User: The target is a DUF3219 domain-containing protein from Bacillales.

Target sequence: MATHIYLDNTPIQVVQYKQESVDGLQKVSIDFEVTSEMYHDTAVLLYQGAFHVRVPEDDIAFYGTIVRYSTSLTNLYEQNQTALYSLELKEGDPNEA

Starting antibody Fv, numbered sequentially along each chain: VH: EVQLVQSGAEVKKPGESLKISCKGSGYTFEHAYIGWVRQMPGKGLEWMGDISLERGHTTYSEKFKVQVTISADKSISTAYLQWSSLKASDTAMYYCARIDFLPDPDVKESDVYWGQGTLVTVSS VL: DIVMTQTPLSLSVTPGQPASISCRSSQSLTNSSGNAILHWYLQKPGQSPQLLIYKVSNRASGVPDRFSGSGSGTDFTLKISRVEAEDVGVYYCSQLTQYPFTFGQGTKVEIK

This is the structural model for those sequences.
């Protein structure tokens, strides 16, 4: 299992990783943790919506777009919560679908 | 439909405190950031700062970070902009704007929605 | 801070004629994947701003197709293929690529 991927030049440390081929195109699904310090920067990064995706441990690289995301947030009263982000990145332009 | 409704116009004197509000409605509000934008009379738009409604994390423009406080009450989907001591130079229109940095591609919502504005007049 | 510079600052257009507004940033807004987060807003007289174009070239919901956006790097353009009376107001570009978010000075569009 890969331990990190790159969205453009930004390393993402993953806690879960799945790669599959769908109709001959790459699809990568990841879960990663975001701390309160990184919450805003992560939101701005993901707002780009499309990335040159690299997974060096599996020798995978493709241009991909976010086709699905979800967050698992604990609505606790404390400042130092982490969020779990789940992303699906699919090779190609989603506007071509 | 996402809507942002701001509190009404204010007429204040220098040195007074003020807290204005921006109440959102719509089922994607929890993932949104609320930004505050100043427009001085006859001037352009200036970003003052924003807040994550879900986490309470704030970011400020350096120009405004010691002049105002941005806060939120997520239980009522409301963000606030607050001065401890108003100056005449604070006279302006203040807009809130909702920014969704993680828009659901299956939901047809605009990335940015604006409130109607709150006119703040500070005069001696 | 990324400085956004609009030209022209004022534009008087005969109805039915095209209009073009330039927005230049002090540094590239385009990432290594070719994406940029540059938005255009219209503020009609007496109204709040409204989103017109997002991420350079995407029209917001309900925006007529006579509006188009283009550009990359430091140079971005909003075009109105045929200006109508309802298009009057002040147009702003903004970047959301990095904090602090910044706006251009605005371009006032009037009907001649």
């Amino acid at each position: 299992m890969a331990t990190h991927i790159y969205l453009d030049n930004t390393p993402i440390q993953v806690v879960q990783y799945k790669q599959e081929s769908v109709d001959g195109l790459q699809k990568v699904s990841i879960d990663f943790e975001v701390t309160s310090e990184m919450y805003h920067d992560t939101a701005v990064l993901l707002y780009q919506g499309a990335f040159h995706v690299r997974v060096p441990e599996d020798d995978i690289a493709f241009y991909g777009t976010i086709v699905r995301y979800s967050t698992s947030l604990t609505n606790l009263y404390e400042q130092n919560q982490t969020a779990l982000y789940s992303l699906e990145l699919k090779e190609g332009d989603p506007n071509e679908a | 439909e996402v809507q942002l409704v701001q509190s009404g116009a204010e007429v204040k004197k220098p040195g007074e405190s003020l807290k204005i509000s921006c109440k959102g409605s719509g089922y994607t509000f929890e993932h949104a950031y609320i930004g505050w934008v100043r427009q001085m009379p006859g001037k352009g738009l200036e970003w003052m700062g924003d807040i994550s409604l879900e986490r309470g994390h704030t970011t400020y423009s350096e120009k405004f970070k010691v002049q105002v406080t941005i806060s939120a009450d997520k239980s009522i989907s409301t963000a606030y902009l607050q001065w401890s001591s108003l100056k005449a130079s604070d006279t302006a229109m203040y807009y809130c704007a909702r920014i969704d940095f993680l828009p659901d591609p299956d939901v047809k919502e605009s990335d940015v929605y604006w409130g109607q504005g709150t006119l703040v007049t500070v005069s001696s | 801070d990324i400085v956004m510079t609009q030209t022209p600052l004022s534009l008087s257009v005969t109805p039915g004629q095209p209009a073009s507004i330039s927005c230049r940033s002090s540094q590239s807004l385009t990432n290594s994947s070719g994406n940029a987060i540059l938005h255009w807003y219209l503020q009609k007289p007496g109204q709040s701003p409204q989103l017109l174009i997002y991420k350079v070239s995407n029209r917001a919901s309900g925006v007529p197709d006579r509006f188009s956006g283009s550009g990359s790097g430091t140079d971005f353009t909003l075009k109105i293929s045929r200006v109508e009376a309802e298009d009057v107001g002040v147009y702003y570009c903004s970047q959301l690529t990095q904090y602090p978010f910044t706006f251009g000075q605005g371009t006032k569009v009037e009907i001649k």

Advisor: Every structure and every effect on binding here is a computational prediction, not a measurement.

User: What happens in the first round, with VH tyrosine 33 to histidine and VL isoleucine 37 to alanine?

Advisor: The pair ranks higher than the start, and both changes carry forward. In CDR-H1, VH Tyr33 lies against target His40 and Ala43, whereas histidine meets target Tyr39 and hydrogen-bonds to it. In CDR-L1, the smaller VL Ala37 keeps target Tyr47 but lets go of Gln48. Elsewhere, VH Ser52 gains a hydrogen bond to target Tyr39, VL Ser32 gains one to target Asp8, and VH Arg55 reaches target Leu76. The added polar contacts may help, but neither change can be credited alone.

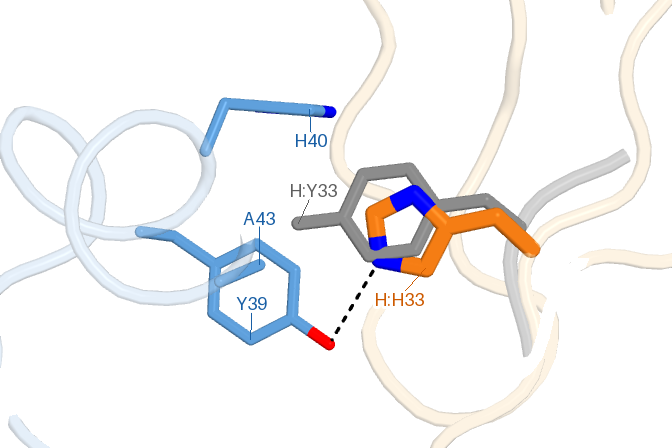
VH tyrosine 33 to histidine, with the old side chain gray, the new one orange and target Tyr39, His40 and Ala43 blue. Here and below, any dashes link polar atoms that lie close in one sampled model; only those that persist from model to model count as bonds in the text.

User: How about VH aspartate 106 to histidine?

Advisor: This is expected to be a far weaker binder than the best design so far, so aspartate stays. VH Asp106, in CDR-H3, has no consistent contact with the target, and the variant cannot be placed reliably. The contacts do not explain the drop, though the aspartate might support the loop's shape.

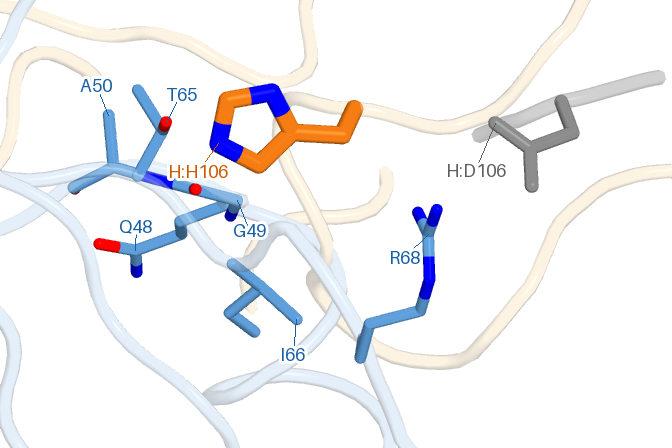
VH aspartate 106 to histidine, overlaid on the earlier pose, with target Gln48, Thr65 and Arg68.

User: And VH histidine 57 to leucine?

Advisor: It ranks higher and becomes the best design so far. Both side chains rest against target Ser36 and Tyr39 from CDR-H2, so the nonpolar leucine may simply fit that helical surface better. Across the interface, VL Ser33 picks up target Ala50 and a hydrogen bond to the Phe51 backbone while losing its bond to Asp8. VL Asn35 loses its bond to the target's Ala50 backbone.

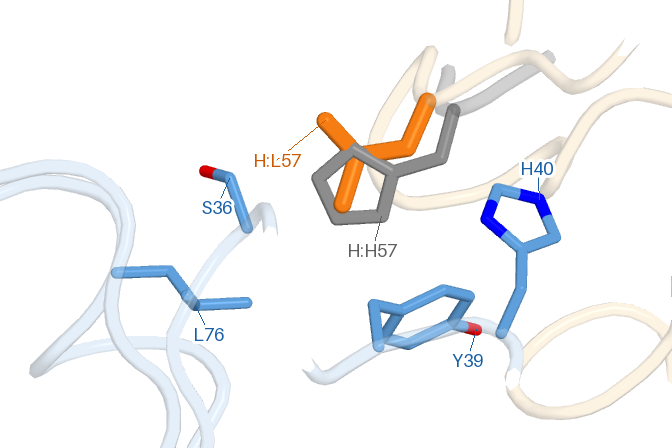
VH histidine 57 to leucine, beside target Ser36, Tyr39, His40 and Leu76.

User: What does VH threonine 58 to proline do?

Advisor: The design ranks about the same, and threonine is retained. Either residue only grazes target His40 from CDR-H2. The VH Leu57 backbone gains a hydrogen bond to that histidine, and VL Ser32 settles against target Asp8, with no evident benefit.

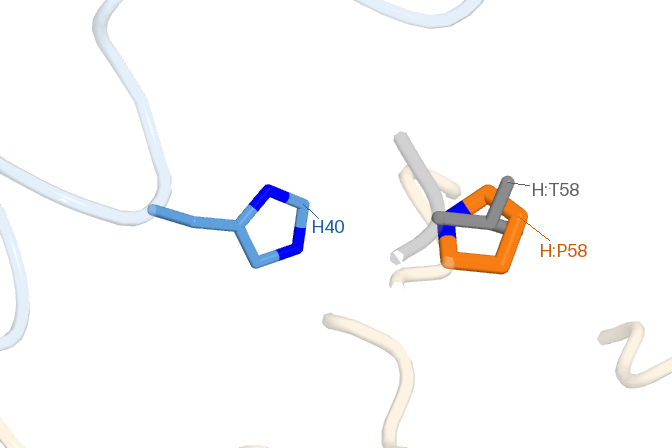
VH threonine 58 to proline, near target His40.

User: What about VH proline 105 to leucine together with VL serine 33 to aspartate?

Advisor: That variant ranks far lower, and neither change is kept. Beforehand, VH Pro105 in CDR-H3 leans on target Tyr69, while VL Ser33 in CDR-L1 touches target Ala50 and hydrogen-bonds to the backbone of Phe51 and His52. Afterward, no dependable arrangement emerges. Losing proline's rigidity or pressing a charge against that strand could each be costly, and this round cannot separate them.

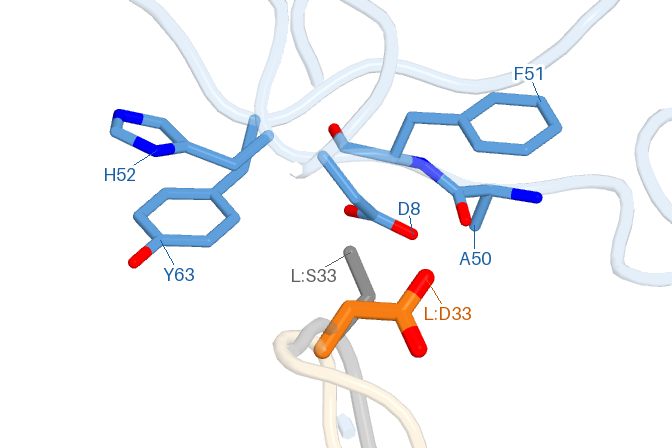
VL serine 33 to aspartate, superimposed on the earlier pose, with target Ala50, Phe51 and His52.

User: How does VL serine 33 to alanine fare?

Advisor: It is expected to be a stronger binder and is now the best design so far. Alanine gives up serine's hydrogen bonds to the target backbone and nestles against target Ala50 and Phe51. Neighboring VL Ser32 now touches target Asp8 without hydrogen-bonding to it. A methyl group may suit this spot because, unlike a hydroxyl, it costs little to remove from water.

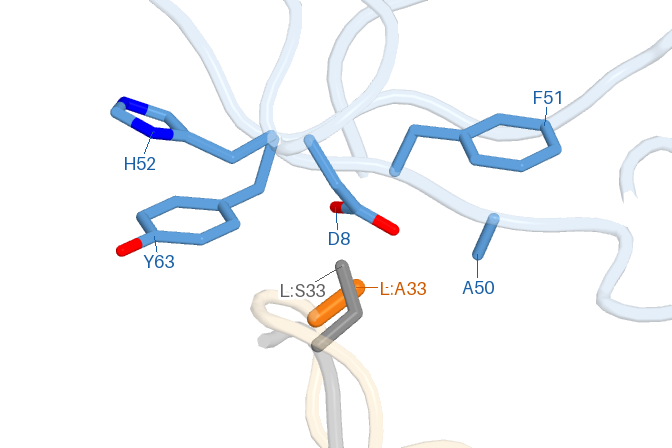
VL serine 33 to alanine, facing target Ala50, Phe51 and His52.

User: And next door, VL serine 32 to arginine?

Advisor: Arginine ranks far lower, so serine remains. VL Ser32 sits against target Asp8, where a positive charge might look attractive, yet the variant's position on the target is uncertain. The long side chain may not fit where serine does.

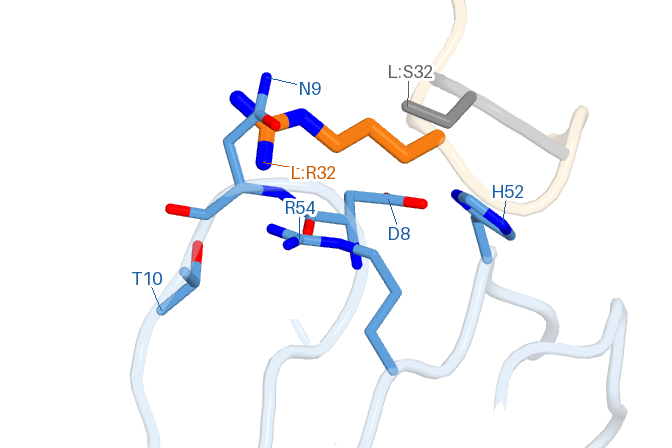
VL serine 32 to arginine, overlaid on the earlier pose, with target Asp8, His52 and Arg54.

User: What comes of VH histidine 33 to asparagine plus VH aspartate 111 to valine?

Advisor: The result is expected to be a much weaker binder and is set aside. VH His33 touches and hydrogen-bonds to target Tyr39, and VH Asp111 in CDR-H3 does likewise with target Tyr47. The variant has no trustworthy placement. Asparagine lacks the ring and valine's side chain cannot hydrogen-bond, so either change or both could be responsible.

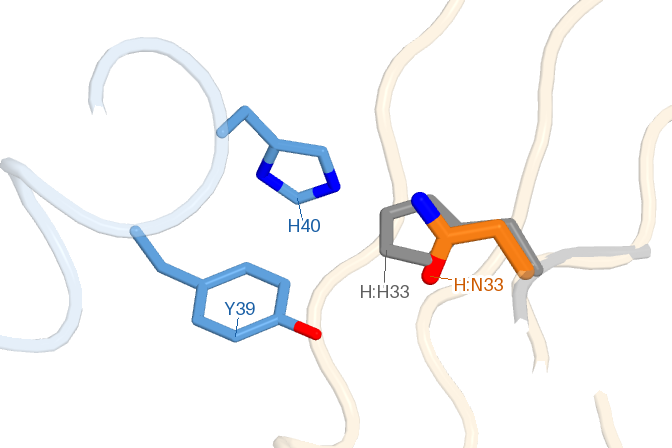
VH histidine 33 to asparagine, set onto the earlier pose, with target Tyr39 and His40.

User: What about VL asparagine 31 to glutamine?

Advisor: It ranks lower and is not kept. From CDR-L1, VL Asn31 fits against target Asp8 and Gln48, hydrogen-bonding to Asp8 and the Ala50 backbone. Glutamine merely touches Asp8, and the binder shifts. VL Ser32 loses target Asp8, VL Ala33 loses target Ala50, and VL Asn35 loses its bond to the target's Gln48 backbone. Since the amide group is the same, the extra length is the likely problem.

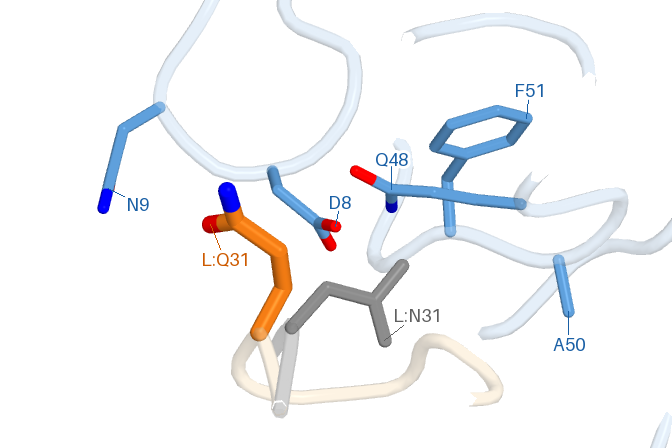
VL asparagine 31 to glutamine, among target Asp8, Gln48 and Ala50.

User: How does VH arginine 55 to phenylalanine compare?

Advisor: It ranks about level with the best design so far, which keeps arginine. Both residues contact target Tyr39 from CDR-H2. Arginine hydrogen-bonds to target Thr71 and the Ser72 backbone, whereas phenylalanine lies against target Leu73 and Ala83. Nonpolar contact seems to compensate for the lost bonds.

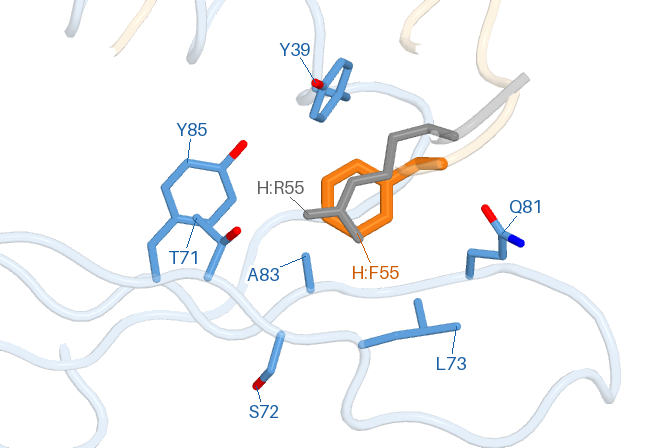
VH arginine 55 to phenylalanine, with target Tyr39, Thr71, Ser72, Leu73 and Ala83.

User: And VL alanine 33 to asparagine?

Advisor: This is expected to be a weaker binder, so alanine stays. Asparagine keeps target Ala50 and Phe51, reaches Tyr63, and hydrogen-bonds to the backbone of Ala50 and His52. VL Ser32 regains its bond to target Asp8, while VL Asn31 stops packing against that residue. The added bonds may not repay the cost of burying a larger, polar group.

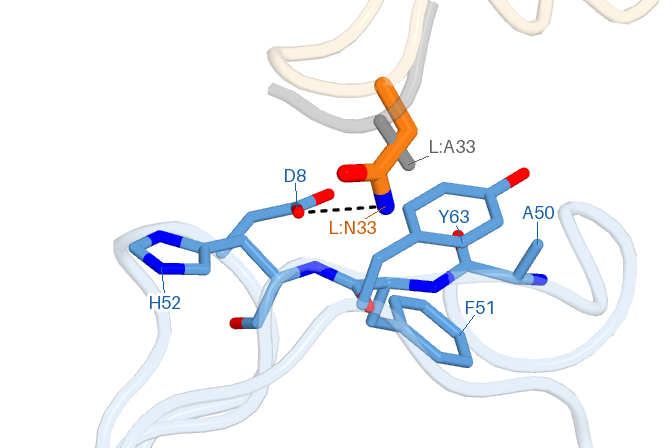
VL alanine 33 to asparagine, beside target Ala50, Phe51, His52 and Tyr63.

User: What does VL alanine 37 to threonine do?

Advisor: The ranking is essentially unchanged, and the change is not carried forward. Threonine keeps alanine's contact with target Tyr47 and adds Gln48. VL Asn31 gains a hydrogen bond to target Gln48, but VH Phe101 loses target Val44, so the effects may cancel.

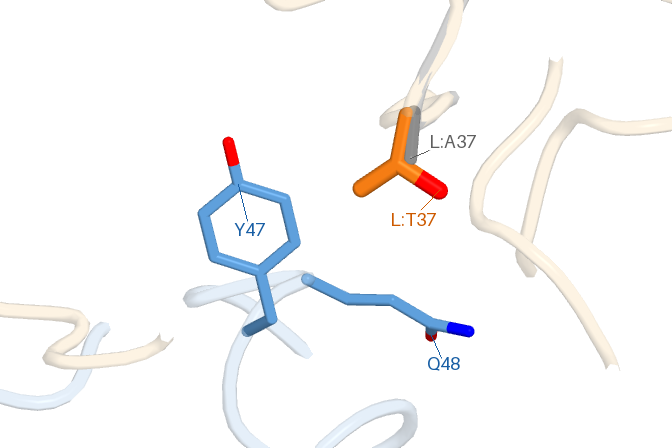
VL alanine 37 to threonine, next to target Tyr47 and Gln48.

User: How about VL phenylalanine 101 to methionine?

Advisor: Methionine ranks far lower and is dropped. VL Phe101, in CDR-L3, presses on target Val44, and without it the complex cannot be modelled with confidence. Both side chains are nonpolar, which suggests that the rigid ring matters, either against the target helix or in supporting the binder's loops.

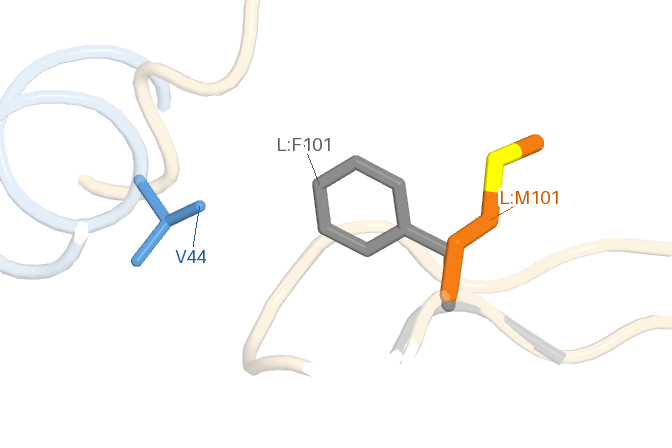
VL phenylalanine 101 to methionine, overlaid on the earlier pose, with target Val44.

User: What happens with VH histidine 31 to methionine and VH proline 103 to leucine?

Advisor: Together they give what is expected to be a far weaker binder, and neither is adopted. VH His31, in CDR-H1, rests on target Tyr69 and Thr71, while VH Pro103, in CDR-H3, just brushes Tyr69. The variant's contacts are too uncertain to read. Lost histidine packing or a looser CDR-H3 might account for the result.

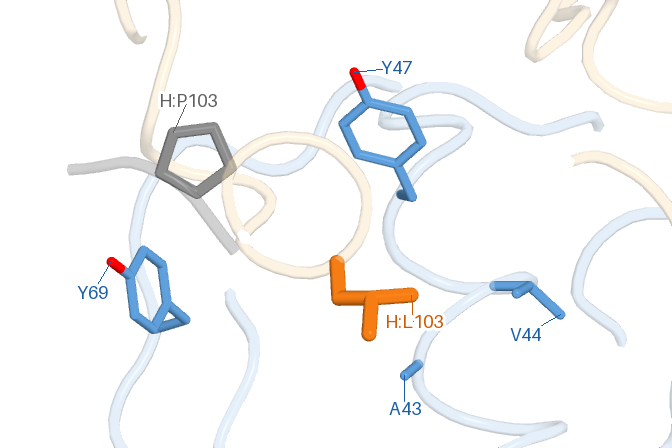
VH proline 103 to leucine, superimposed on the earlier pose, with target Ala43, Val44, Tyr47 and Tyr69.

User: And VH leucine 102 to tryptophan?

Advisor: It is expected to bind about as well, and leucine is retained. Both CDR-H3 residues contact target Leu46 and Tyr69 and hydrogen-bond to Tyr69 through their own backbone. Tryptophan also extends to target Tyr85 and Leu87, so there appears to be room for bulk but little reward for it.

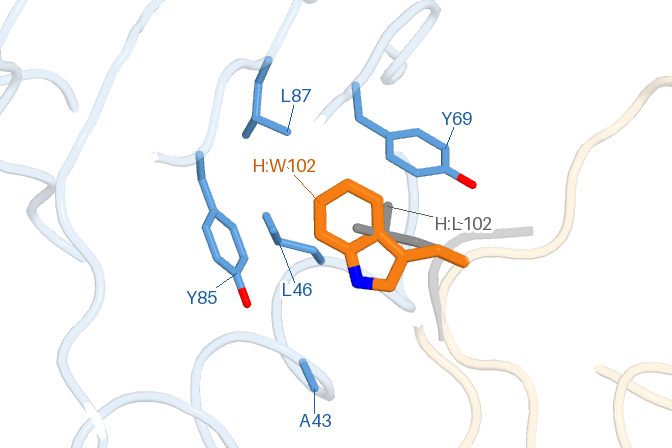
VH leucine 102 to tryptophan, among target Leu46, Tyr69, Tyr85 and Leu87.

User: What about VH aspartate 111 to threonine with VL leucine 96 to asparagine?

Advisor: The pair ranks far lower and is discarded. VH Thr111 preserves the hydrogen bond to target Tyr47 but loses aspartate's close fit against it. In CDR-L3, VL Leu96 also lies against Tyr47, whereas asparagine only skims it and target Val44. VH Ile99 now meets Tyr47, and VH Arg55 forms a backbone hydrogen bond with target Tyr77, without making up the difference. Poorer packing around Tyr47 is a plausible cause, though neither change is isolated.

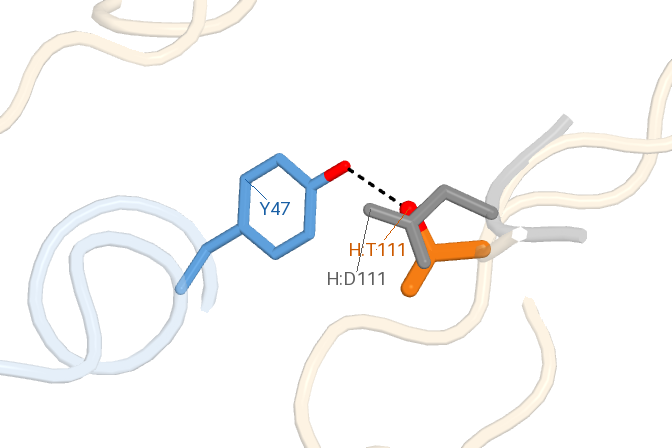
VH aspartate 111 to threonine, beside target Tyr47.

User: Which design ranks highest overall?

Advisor: It is the one combining VH tyrosine 33 to histidine, VH histidine 57 to leucine, VL serine 33 to alanine and VL isoleucine 37 to alanine. It ranks far higher than the start, with moderate confidence in its predicted interface.

Its sequence: VH: EVQLVQSGAEVKKPGESLKISCKGSGYTFEHAHIGWVRQMPGKGLEWMGDISLERGLTTYSEKFKVQVTISADKSISTAYLQWSSLKASDTAMYYCARIDFLPDPDVKESDVYWGQGTLVTVSS VL: DIVMTQTPLSLSVTPGQPASISCRSSQSLTNSAGNAALHWYLQKPGQSPQLLIYKVSNRASGVPDRFSGSGSGTDFTLKISRVEAEDVGVYYCSQLTQYPFTFGQGTKVEIK

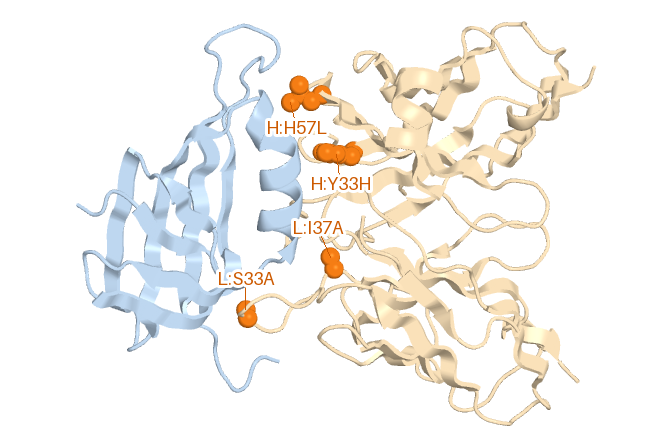
The whole final complex, with the target pale blue, the binder pale orange and side chains that differ from the start as orange spheres.

User: So what does this target want from a binder?

Advisor: The predictions favor a close fit around the target's helical Tyr39 and Tyr47. Target Tyr39 takes hydrogen bonds from VH His33 and Ser52, with nonpolar VH Leu57 alongside. Target Tyr47 takes hydrogen bonds from VH Asp111 and VL His39, with packing from VH Phe101 and VL Leu96. Nearby, target Val44 appears to prefer a ring at VL 101, and target Leu46 and Tyr69 accept leucine or tryptophan at VH 102.

Around target Asp8, Ala50 and Phe51, the predictions favor short side chains: asparagine at VL 31, serine at VL 32 and nonpolar alanine at VL 33. There is more latitude at VH 55, VH 58 and VL 37.

They argue against lengthening VL 31 to 33, replacing VL Phe101 with methionine, or putting histidine at VH 106, despite that position's lack of steady contact. Altering VH Asp111 or the CDR-H3 prolines also looks risky, though that evidence comes only from paired changes. Extra contacts alone do not make a design rank higher.